Side-chain changes in a nanobody against coiled-coil-helix-coiled-coil-helix domain-containing protein 7

The nanobody covers a largely helical surface of coiled-coil-helix-coiled-coil-helix domain-containing protein 7, where hydrophobic side chains lie beside polar and charged ones. All structures and changes in binding described here come from computational modelling of the interface, not from measurement.

Target sequence: MSRNVQRLRDHDTNPCLAETDASRQCMDDNNYRKDMCASYFLKYKNCRKFWHAIMIQRRRDDVKPNMPTADERENILKSIGGTPY

Starting nanobody: QVQLVESGGGLVQAGDSLRLSCAASGRRSLIFSAGWFRQALGKEREFVAVIDLIFDDTYYTDSVKGRFTISRDNAKNTVYLQMNSLKPEDTAVYYCARSTNYFKYAYRNKEVYDYWGQGTQVTVSS

Folding the sequences together gives this model.
Amino acid sequence: MSRNVQRLRDHDTNPCLAETDASRQCMDDNNYRKDMCASYFLKYKNCRKFWHAIMIQRRRDDVKPNMPTADERENILKSIGGTPY
Amino acid sequence: QVQLVESGGGLVQAGDSLRLSCAASGRRSLIFSAGWFRQALGKEREFVAVIDLIFDDTYYTDSVKGRFTISRDNAKNTVYLQMNSLKPEDTAVYYCARSTNYFKYAYRNKEVYDYWGQGTQVTVSS
């Protein structure tokens, strides 16, 4: 119960949880060879950069929460035609 | 909601430099791109430069590559165009623009930009 609640809270505050998990899964599947997982690391980096930029704009505009919730993030991605990372 | 004000234009001689600024106020929308366009007398407004405000990628029209640099200052909510080695053919009214939509390849099209400044004149004498 508490572990599931922690993961749900992490999803609301960690916009790149899926990308983190995909990168870890790739490394696990490829005997920890980083060269086999470069595209996953790039996706994670771009995910972090994208949502950090959004958070900064929201903070500047005094929009709370500064990091969009999971539902807000889904709406933002829909409005721009899909995931840009 | 977003208001854009250009500054830094003027009359200079060929070979000189100018730095244009575009300050934004009144934000209530997410902004994904900031660009510069210019319009010479008797011509249509044309693309000059754009910066992706998320990933910092920059793109330029061919005639200004290597001479112009677009940049930003997040703290001042301002976008700049540094114009070096100016030529008489750079003479135009320069407009800044910003977009609330994310676009990967349509940045040259003025119609994808939602907010525009009033323009600042740049005149380069020979």

Residues are numbered sequentially along each chain, not by an antibody scheme. In the starting design, CDR1 residue L30 rests on target I54, Q57 and I76, the backbone of I31 hydrogen-bonds to target Q57, and F32 lies against target F50, I54 and I80. In CDR2, binder I54 meets target F50 and A53, while F55 covers target N46, K49 and F50. CDR3 places Y102 on target I80 and P84, and framework N77 hydrogen-bonds to target R60.

Each step is compared with the baseline, the best design up to that point. Mutated positions always belong to the binder.

Step 1. Mutating T to I at position 58 (CDR2) and V to K at position 112 (CDR3) has a positive predicted effect. Neither position holds a steady target contact before or after, and the hydrogen bond from binder N77 to target R60 disappears, so the contacts do not explain the gain. Both mutations enter the baseline.

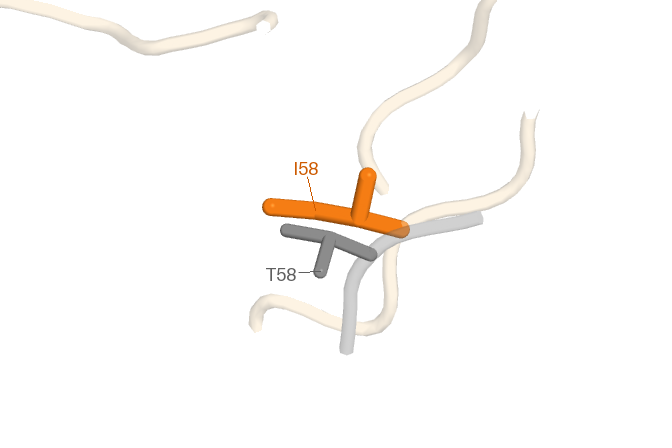
T to I at binder position 58, with no target residue near enough to draw; close-ups show old side chains in gray, new ones in orange and target residues in blue. The close-ups each come from a single predicted structure, whose polar contacts are dashed; some don't hold up in repeat predictions, and the text doesn't count them.

Step 2. With I to R at position 31 (CDR1) and I to A at position 54 (CDR2), predicted binding is much weaker, and the nanobody cannot be placed reliably. Alanine may be too short to cover target F50 and A53, while arginine adds charge to the loop that holds target Q57. The baseline stands.

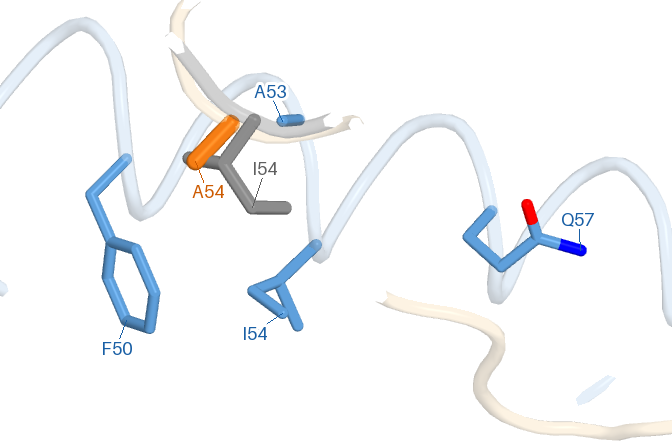
I to A at binder position 54, with target F50, A53, I54 and Q57.

Step 3. Changing R to N at position 27, L to Y at position 30 and F to M at position 55 is expected to reduce affinity sharply. No dependable binding arrangement emerges, and the set is dropped. Binder R27 only grazes target R60 and D61, so the likelier causes are crowding at the leucine's site on target I54, Q57 and I76, or loss of the ring over target F50.

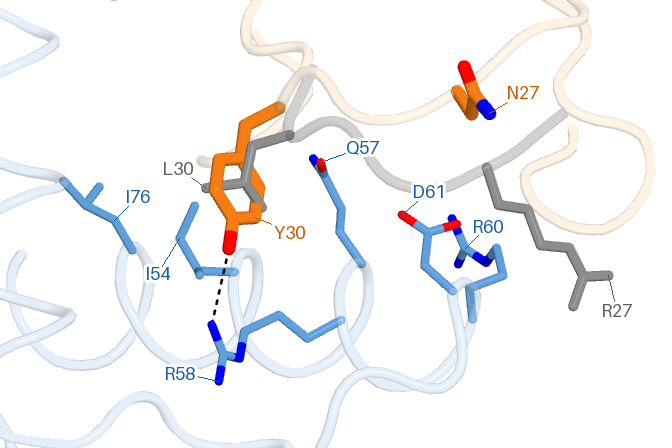
L to Y at binder position 30 and R to N at 27, with target I54, Q57, R60, D61 and I76.

Step 4. For S to D at position 29 (CDR1) with K to E at position 112, the predicted effect is strongly negative. The nanobody shifts, and residue 29, which brushes target Q57 and D61 as serine, brushes only Q57. An acid may be unwelcome near target D61, although the charge reversal at 112, still without steady contact, could also matter. Neither is kept.

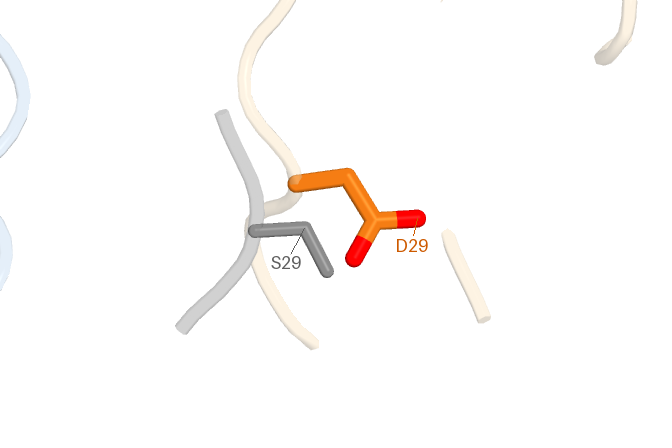
S to D at binder position 29, with no target residue near enough to draw.

Step 5. Together, L to D at position 30, I to L at position 31 and F to L at position 55 make predicted binding far weaker. The binding geometry becomes uncertain, and the baseline is retained. Aspartate plausibly suits the hydrophobic target I54 and I76 poorly, and leucine offers target F50 less flat surface than phenylalanine does.

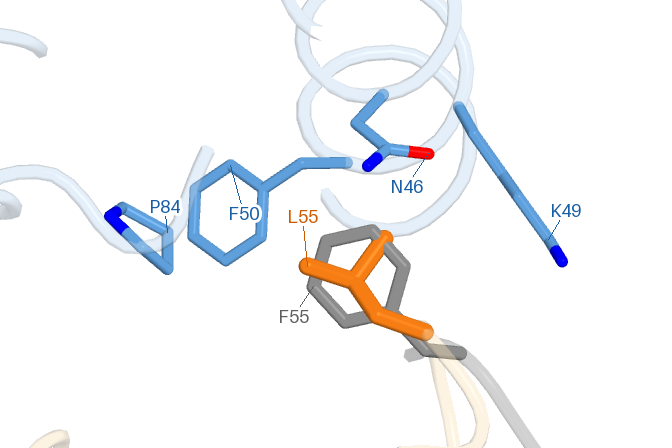
F to L at binder position 55, with target N46, K49, F50 and P84.

Step 6. Mutating R to T at position 28 (CDR1), S to Y at position 29 and K to P at position 110 (CDR3) is expected to enhance affinity. The old residues 28 and 29 hardly reach the target. T28 now hydrogen-bonds to target Q57 and D61 through both backbone and side chain, and rests against target R60. Y29 lies on target I54 and R58, hydrogen-bonds to R58, and binds target D61 through its backbone. Binder L30 trades contact with target I54 for a backbone bond to Q57, while position 110 has no steady contact. A short hydroxyl-bearing residue beside a polar ring probably lets CDR1 settle close to the helix. All three are carried forward.

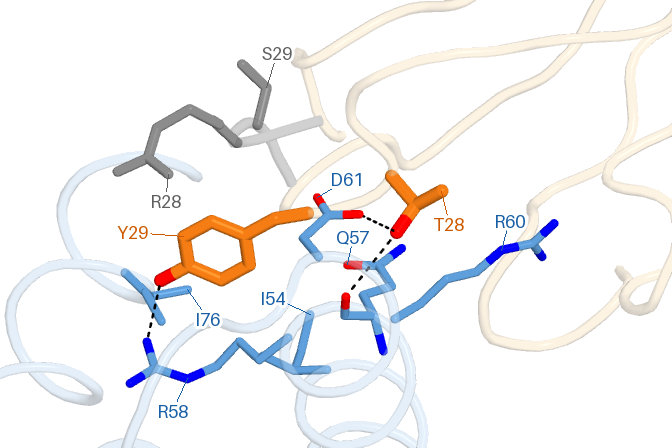
S to Y at binder position 29 and R to T at 28, with target I54, Q57, R58, R60 and D61.

Step 7. Predicted binding is weaker after T to S at position 28 and F to M at position 32. Serine keeps target R60 and D61 but loses the bonds to Q57, suggesting that threonine's methyl group helps orient the loop. Methionine keeps target I80 but leaves F50 and I54. Binder Y102 gains a backbone bond to target I80, yet the pair is set aside.

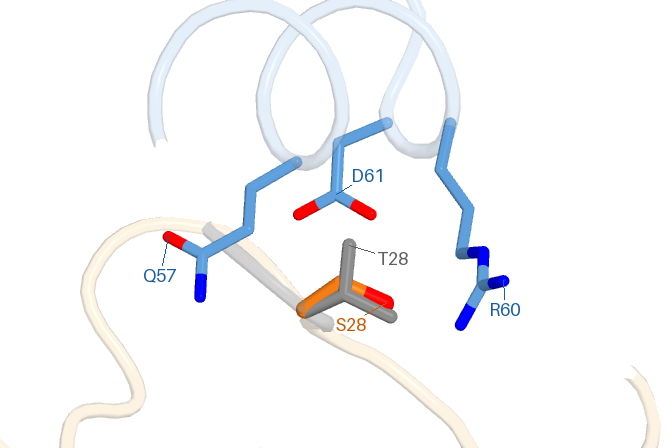
T to S at binder position 28, with target Q57, R60 and D61.

Step 8. The combination of S to A at position 33 (CDR1) and F to G at position 103 (CDR3) gives stronger predicted binding. Neither site contacts the target steadily in either form. Binder T28 gains packing against target Q57, and F32 loses target I54. An indirect adjustment of the loops is possible, but the contacts give no clear reason. This variant becomes the baseline.

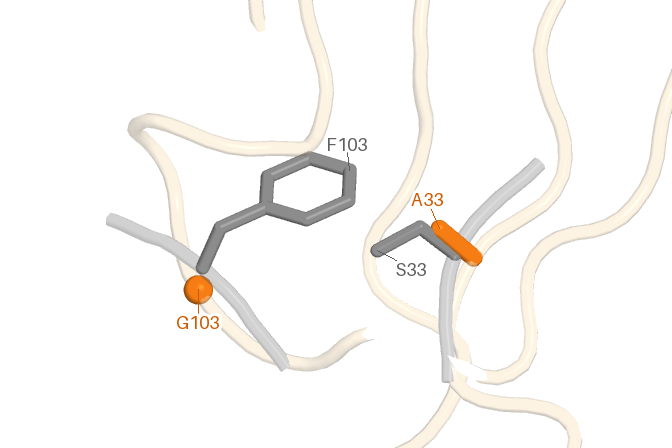
S to A at binder position 33 and F to G at 103, with no target residue near enough to draw.

Step 9. Replacing R with H at position 27 and I with N at position 31 has a large negative predicted effect. Residue 27 still skims target D61, and residue 31 keeps its backbone bond to target Q57. Binder T28, however, exchanges its hold on Q57 for a bond to target R60, and binder R98 comes close to the like-charged R60. The isoleucine may help shape the loop. Both mutations are discarded.

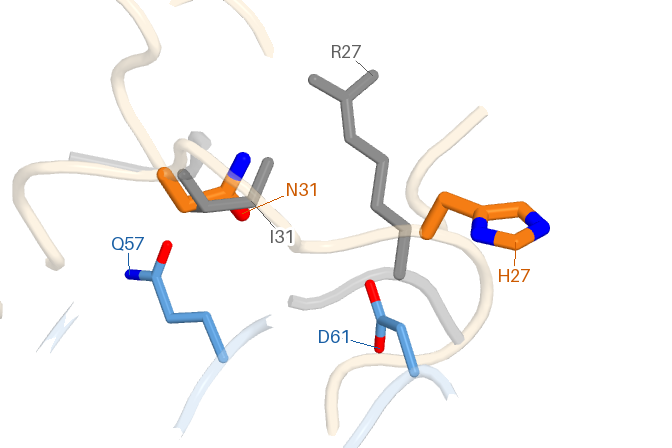
I to N at binder position 31 and R to H at 27, with target Q57 and D61.

Step 10. Changing Y to G at position 29 and F to K at position 55 is expected to reduce affinity greatly. Glycine keeps the backbone bond to target D61 but has no side chain for I54 and R58. Lysine trades the ring's packing for a backbone bond to target K49, and binder T28 leaves target Q57. New contacts of binder L30 with target I54 and Y102 with target F50 apparently cannot replace two rings, and the baseline stays.

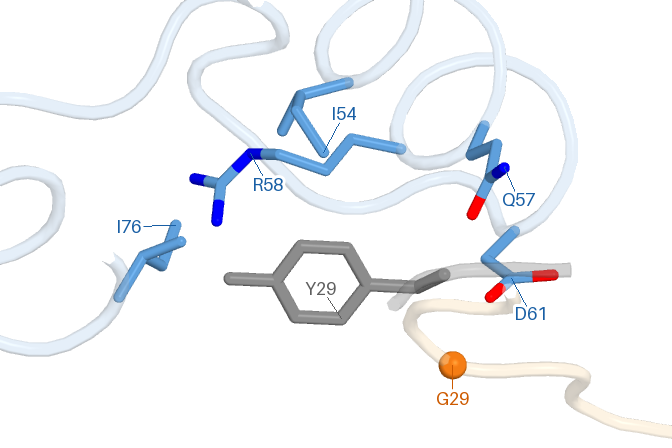
Y to G at binder position 29, with target I54, Q57, R58, D61 and I76.

Step 11. With T back to R at position 28 and P to Q at position 110, predicted binding is much weaker. The threonine's bonds to target Q57 and D61 give way to a glancing contact with D61. Binder Y29 loses target I54, and framework N74 loses a backbone bond to target R60. Position 110 remains without steady contact, so the long arginine is the likelier cause. Neither is adopted.

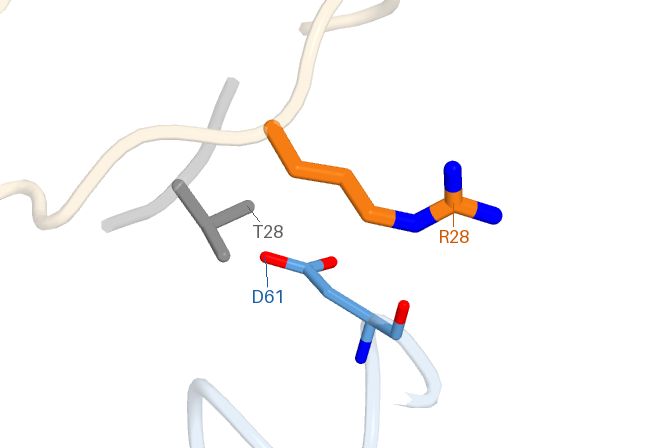
T to R at binder position 28 near target D61, with the old binder overlaid on the new pose.

Step 12. The predicted effect of T to E at position 28, F to V at position 32 and D to N at position 56 (CDR2) is strongly negative. No trustworthy complex results, and the baseline remains. Glutamate might be repelled by target D61, and valine may be too short to span target F50 and I80. Binder D56 has only marginal contact with target K49 to lose.

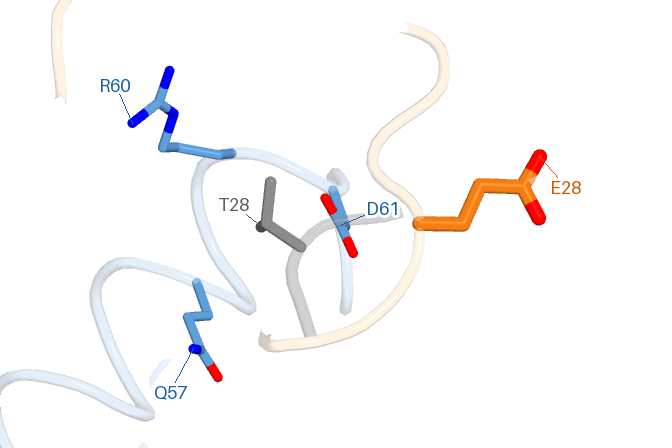
T to E at binder position 28, overlaid on the earlier pose, with target Q57, R60 and D61.

Step 13. Mutating G to R at position 26 (CDR1) and F to Y at position 55 is expected to reduce affinity substantially. The nanobody's placement is unresolved, and both are dropped. The added hydroxyl may not fit among target N46, K49 and F50, or the loop may need glycine's flexibility at the edge of target D61.

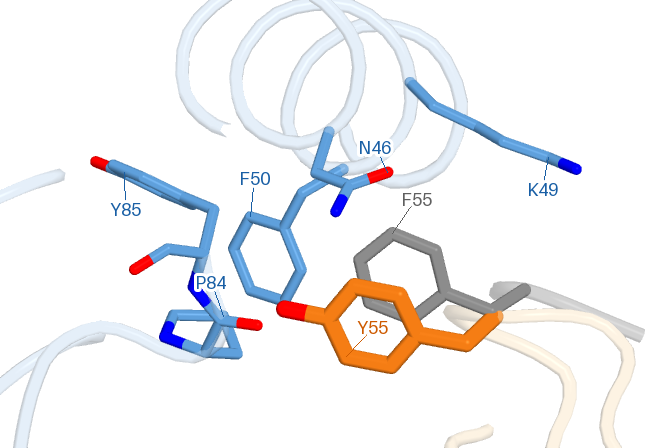
F to Y at binder position 55, overlaid on the earlier pose, with target N46, K49, F50, P84 and Y85.

Step 14. Predicted binding is far weaker with Y to I at position 29 and I to M at position 31. Both backbone bonds survive, and I29 lies against target Q57, R58 and D61, but it misses target I54 and has no hydroxyl for R58. Binder T28 again swaps target Q57 for R60, as in step 9, suggesting that these CDR1 residues depend on one another. The baseline holds.

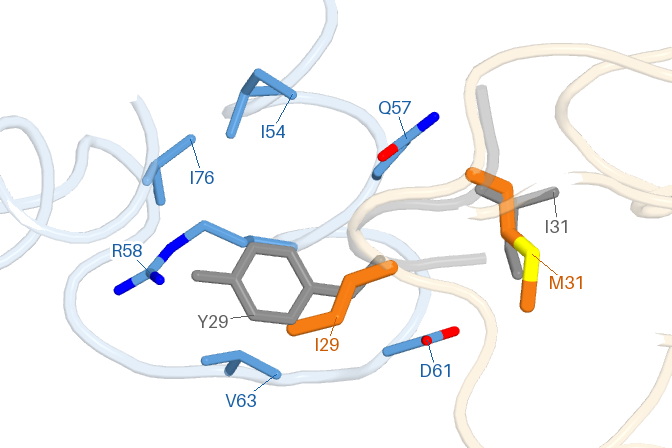
Y to I at binder position 29 and I to M at 31, with target I54, Q57, R58, D61 and I76.

Step 15. Changing T to R at position 28, R to G at position 108 (CDR3) and K to V at position 112 has a large negative predicted effect. R28 forms a salt bridge with target D61 but leaves Q57. Binder Y29 loses target I54 and R58, although L30 regains I54. The CDR3 sites have no steady contacts. The ion pair seems a poor exchange for the threonine's network, and none of the mutations is kept.

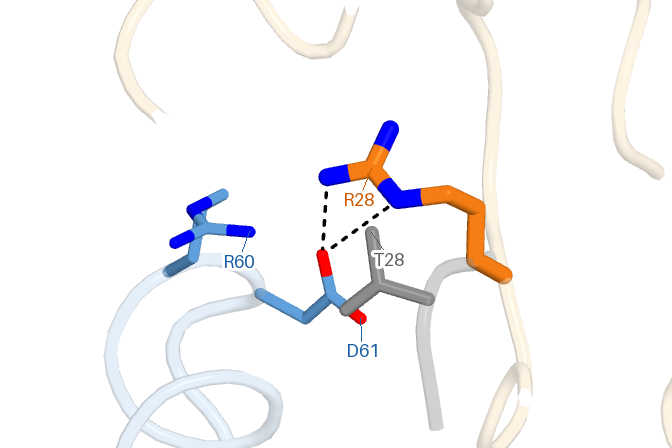
T to R at binder position 28, with target R60 and D61 and the old binder overlaid on the new pose.

Step 16. After F to R at position 55 and Y to P at position 102, predicted binding is much weaker. The nanobody sits differently: residue 55 moves from target N46, K49 and F50 to P84, while residue 102 leaves P84 and meets target F50, I54 and I80. The two rings may help fix the orientation, and both stay in the baseline.

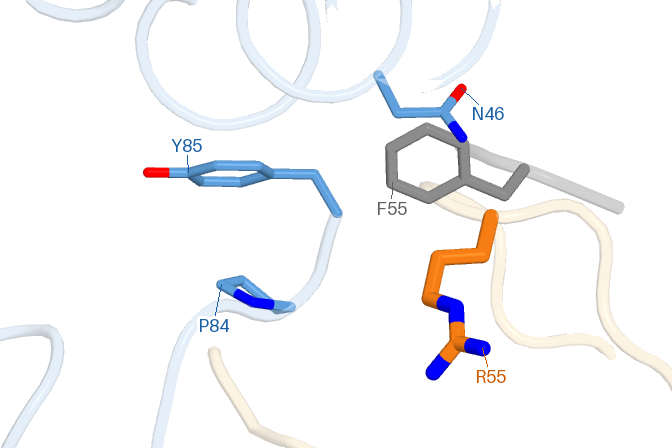
F to R at binder position 55, with target N46, P84 and Y85 and the old binder overlaid on the new pose.

Step 17. Mutating T to N at position 28 and D to M at position 56 is expected to reduce affinity sharply. No reliable arrangement is found, and the pair is discarded. Asparagine can hydrogen-bond, but perhaps not in the geometry threonine offers target Q57 and D61. Removing the acid near target K49 may also contribute.

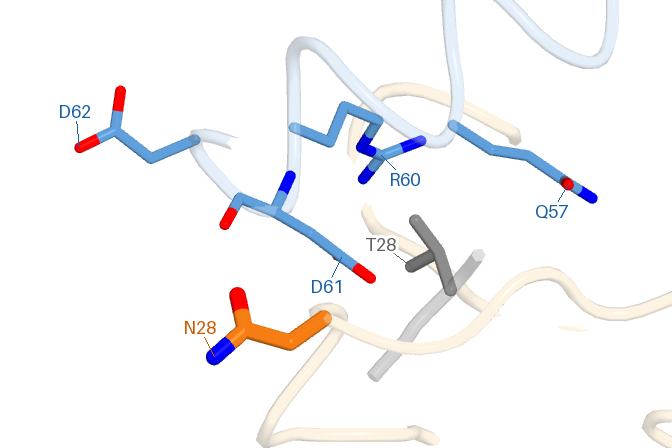
T to N at binder position 28, overlaid on the earlier pose, with target Q57, R60, D61 and D62.

Step 18. For I to L at position 54, D to N at position 56 and Y to P at position 102, the predicted effect is strongly negative. The complex is poorly defined, and the baseline is unchanged. Leucine's different branching may fit target F50 and A53 less well, and proline constrains CDR3 while removing the ring from target I80 and P84.

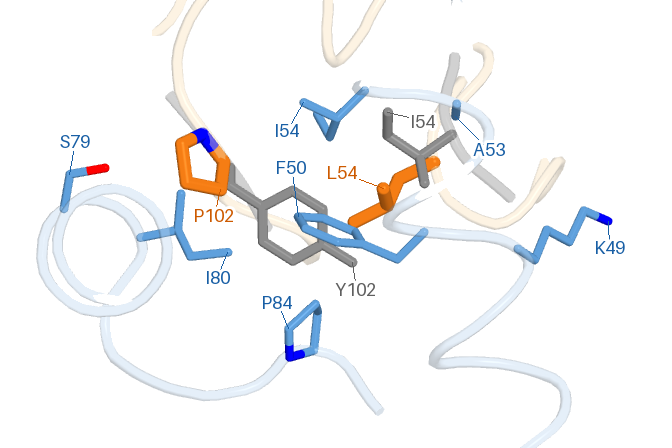
I to L at binder position 54 and Y to P at 102, overlaid on the earlier pose, with target F50, A53, I80 and P84.

The best design is the baseline from step 8, combining the mutations of steps 1, 6 and 8. Its predicted binding is far stronger than that of the starting nanobody, and its interface is modelled with confidence.

Final nanobody: QVQLVESGGGLVQAGDSLRLSCAASGRTYLIFAAGWFRQALGKEREFVAVIDLIFDDIYYTDSVKGRFTISRDNAKNTVYLQMNSLKPEDTAVYYCARSTNYGKYAYRNPEKYDYWGQGTQVTVSS

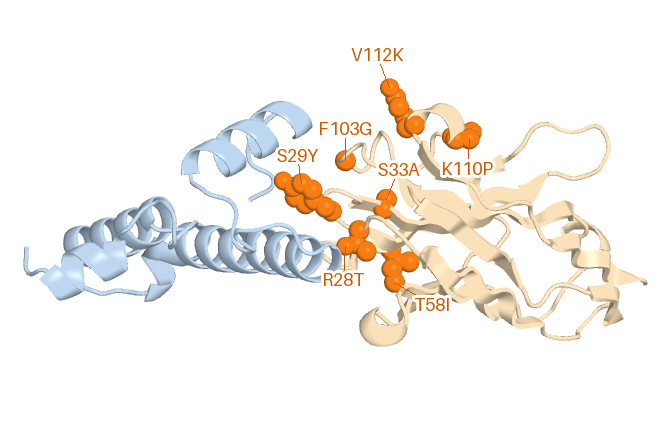
The final complex, with the target in pale blue, the binder in pale orange and side chains that differ from the start as orange spheres.

Because every step changes several residues, preferences at single positions are inferences. The predictions favor a CDR1 that lies close along the target helix, with a short, branched hydroxyl side chain (T28) at target Q57 and D61, and a hydrogen-bonding ring (Y29) over target I54 and R58. Binder L30 and I31 offer their backbones to target Q57, with L30 also covering target I76, and framework N74 bonds to target R60.

On the hydrophobic part of the site, the predictions favor binder F32 on target F50 and I80, binder I54 on target F50 and A53, F55 on target N46, K49 and F50, and Y102 on target I80 and P84. They disfavor variants that shrink or replace these side chains, put long or charged residues at position 28, or add an acid at 29 or 30. Above all, they favor keeping CDR1 anchored on target Q57, since new salt bridges or hydrogen bonds nearby do not make up for loosening that hold.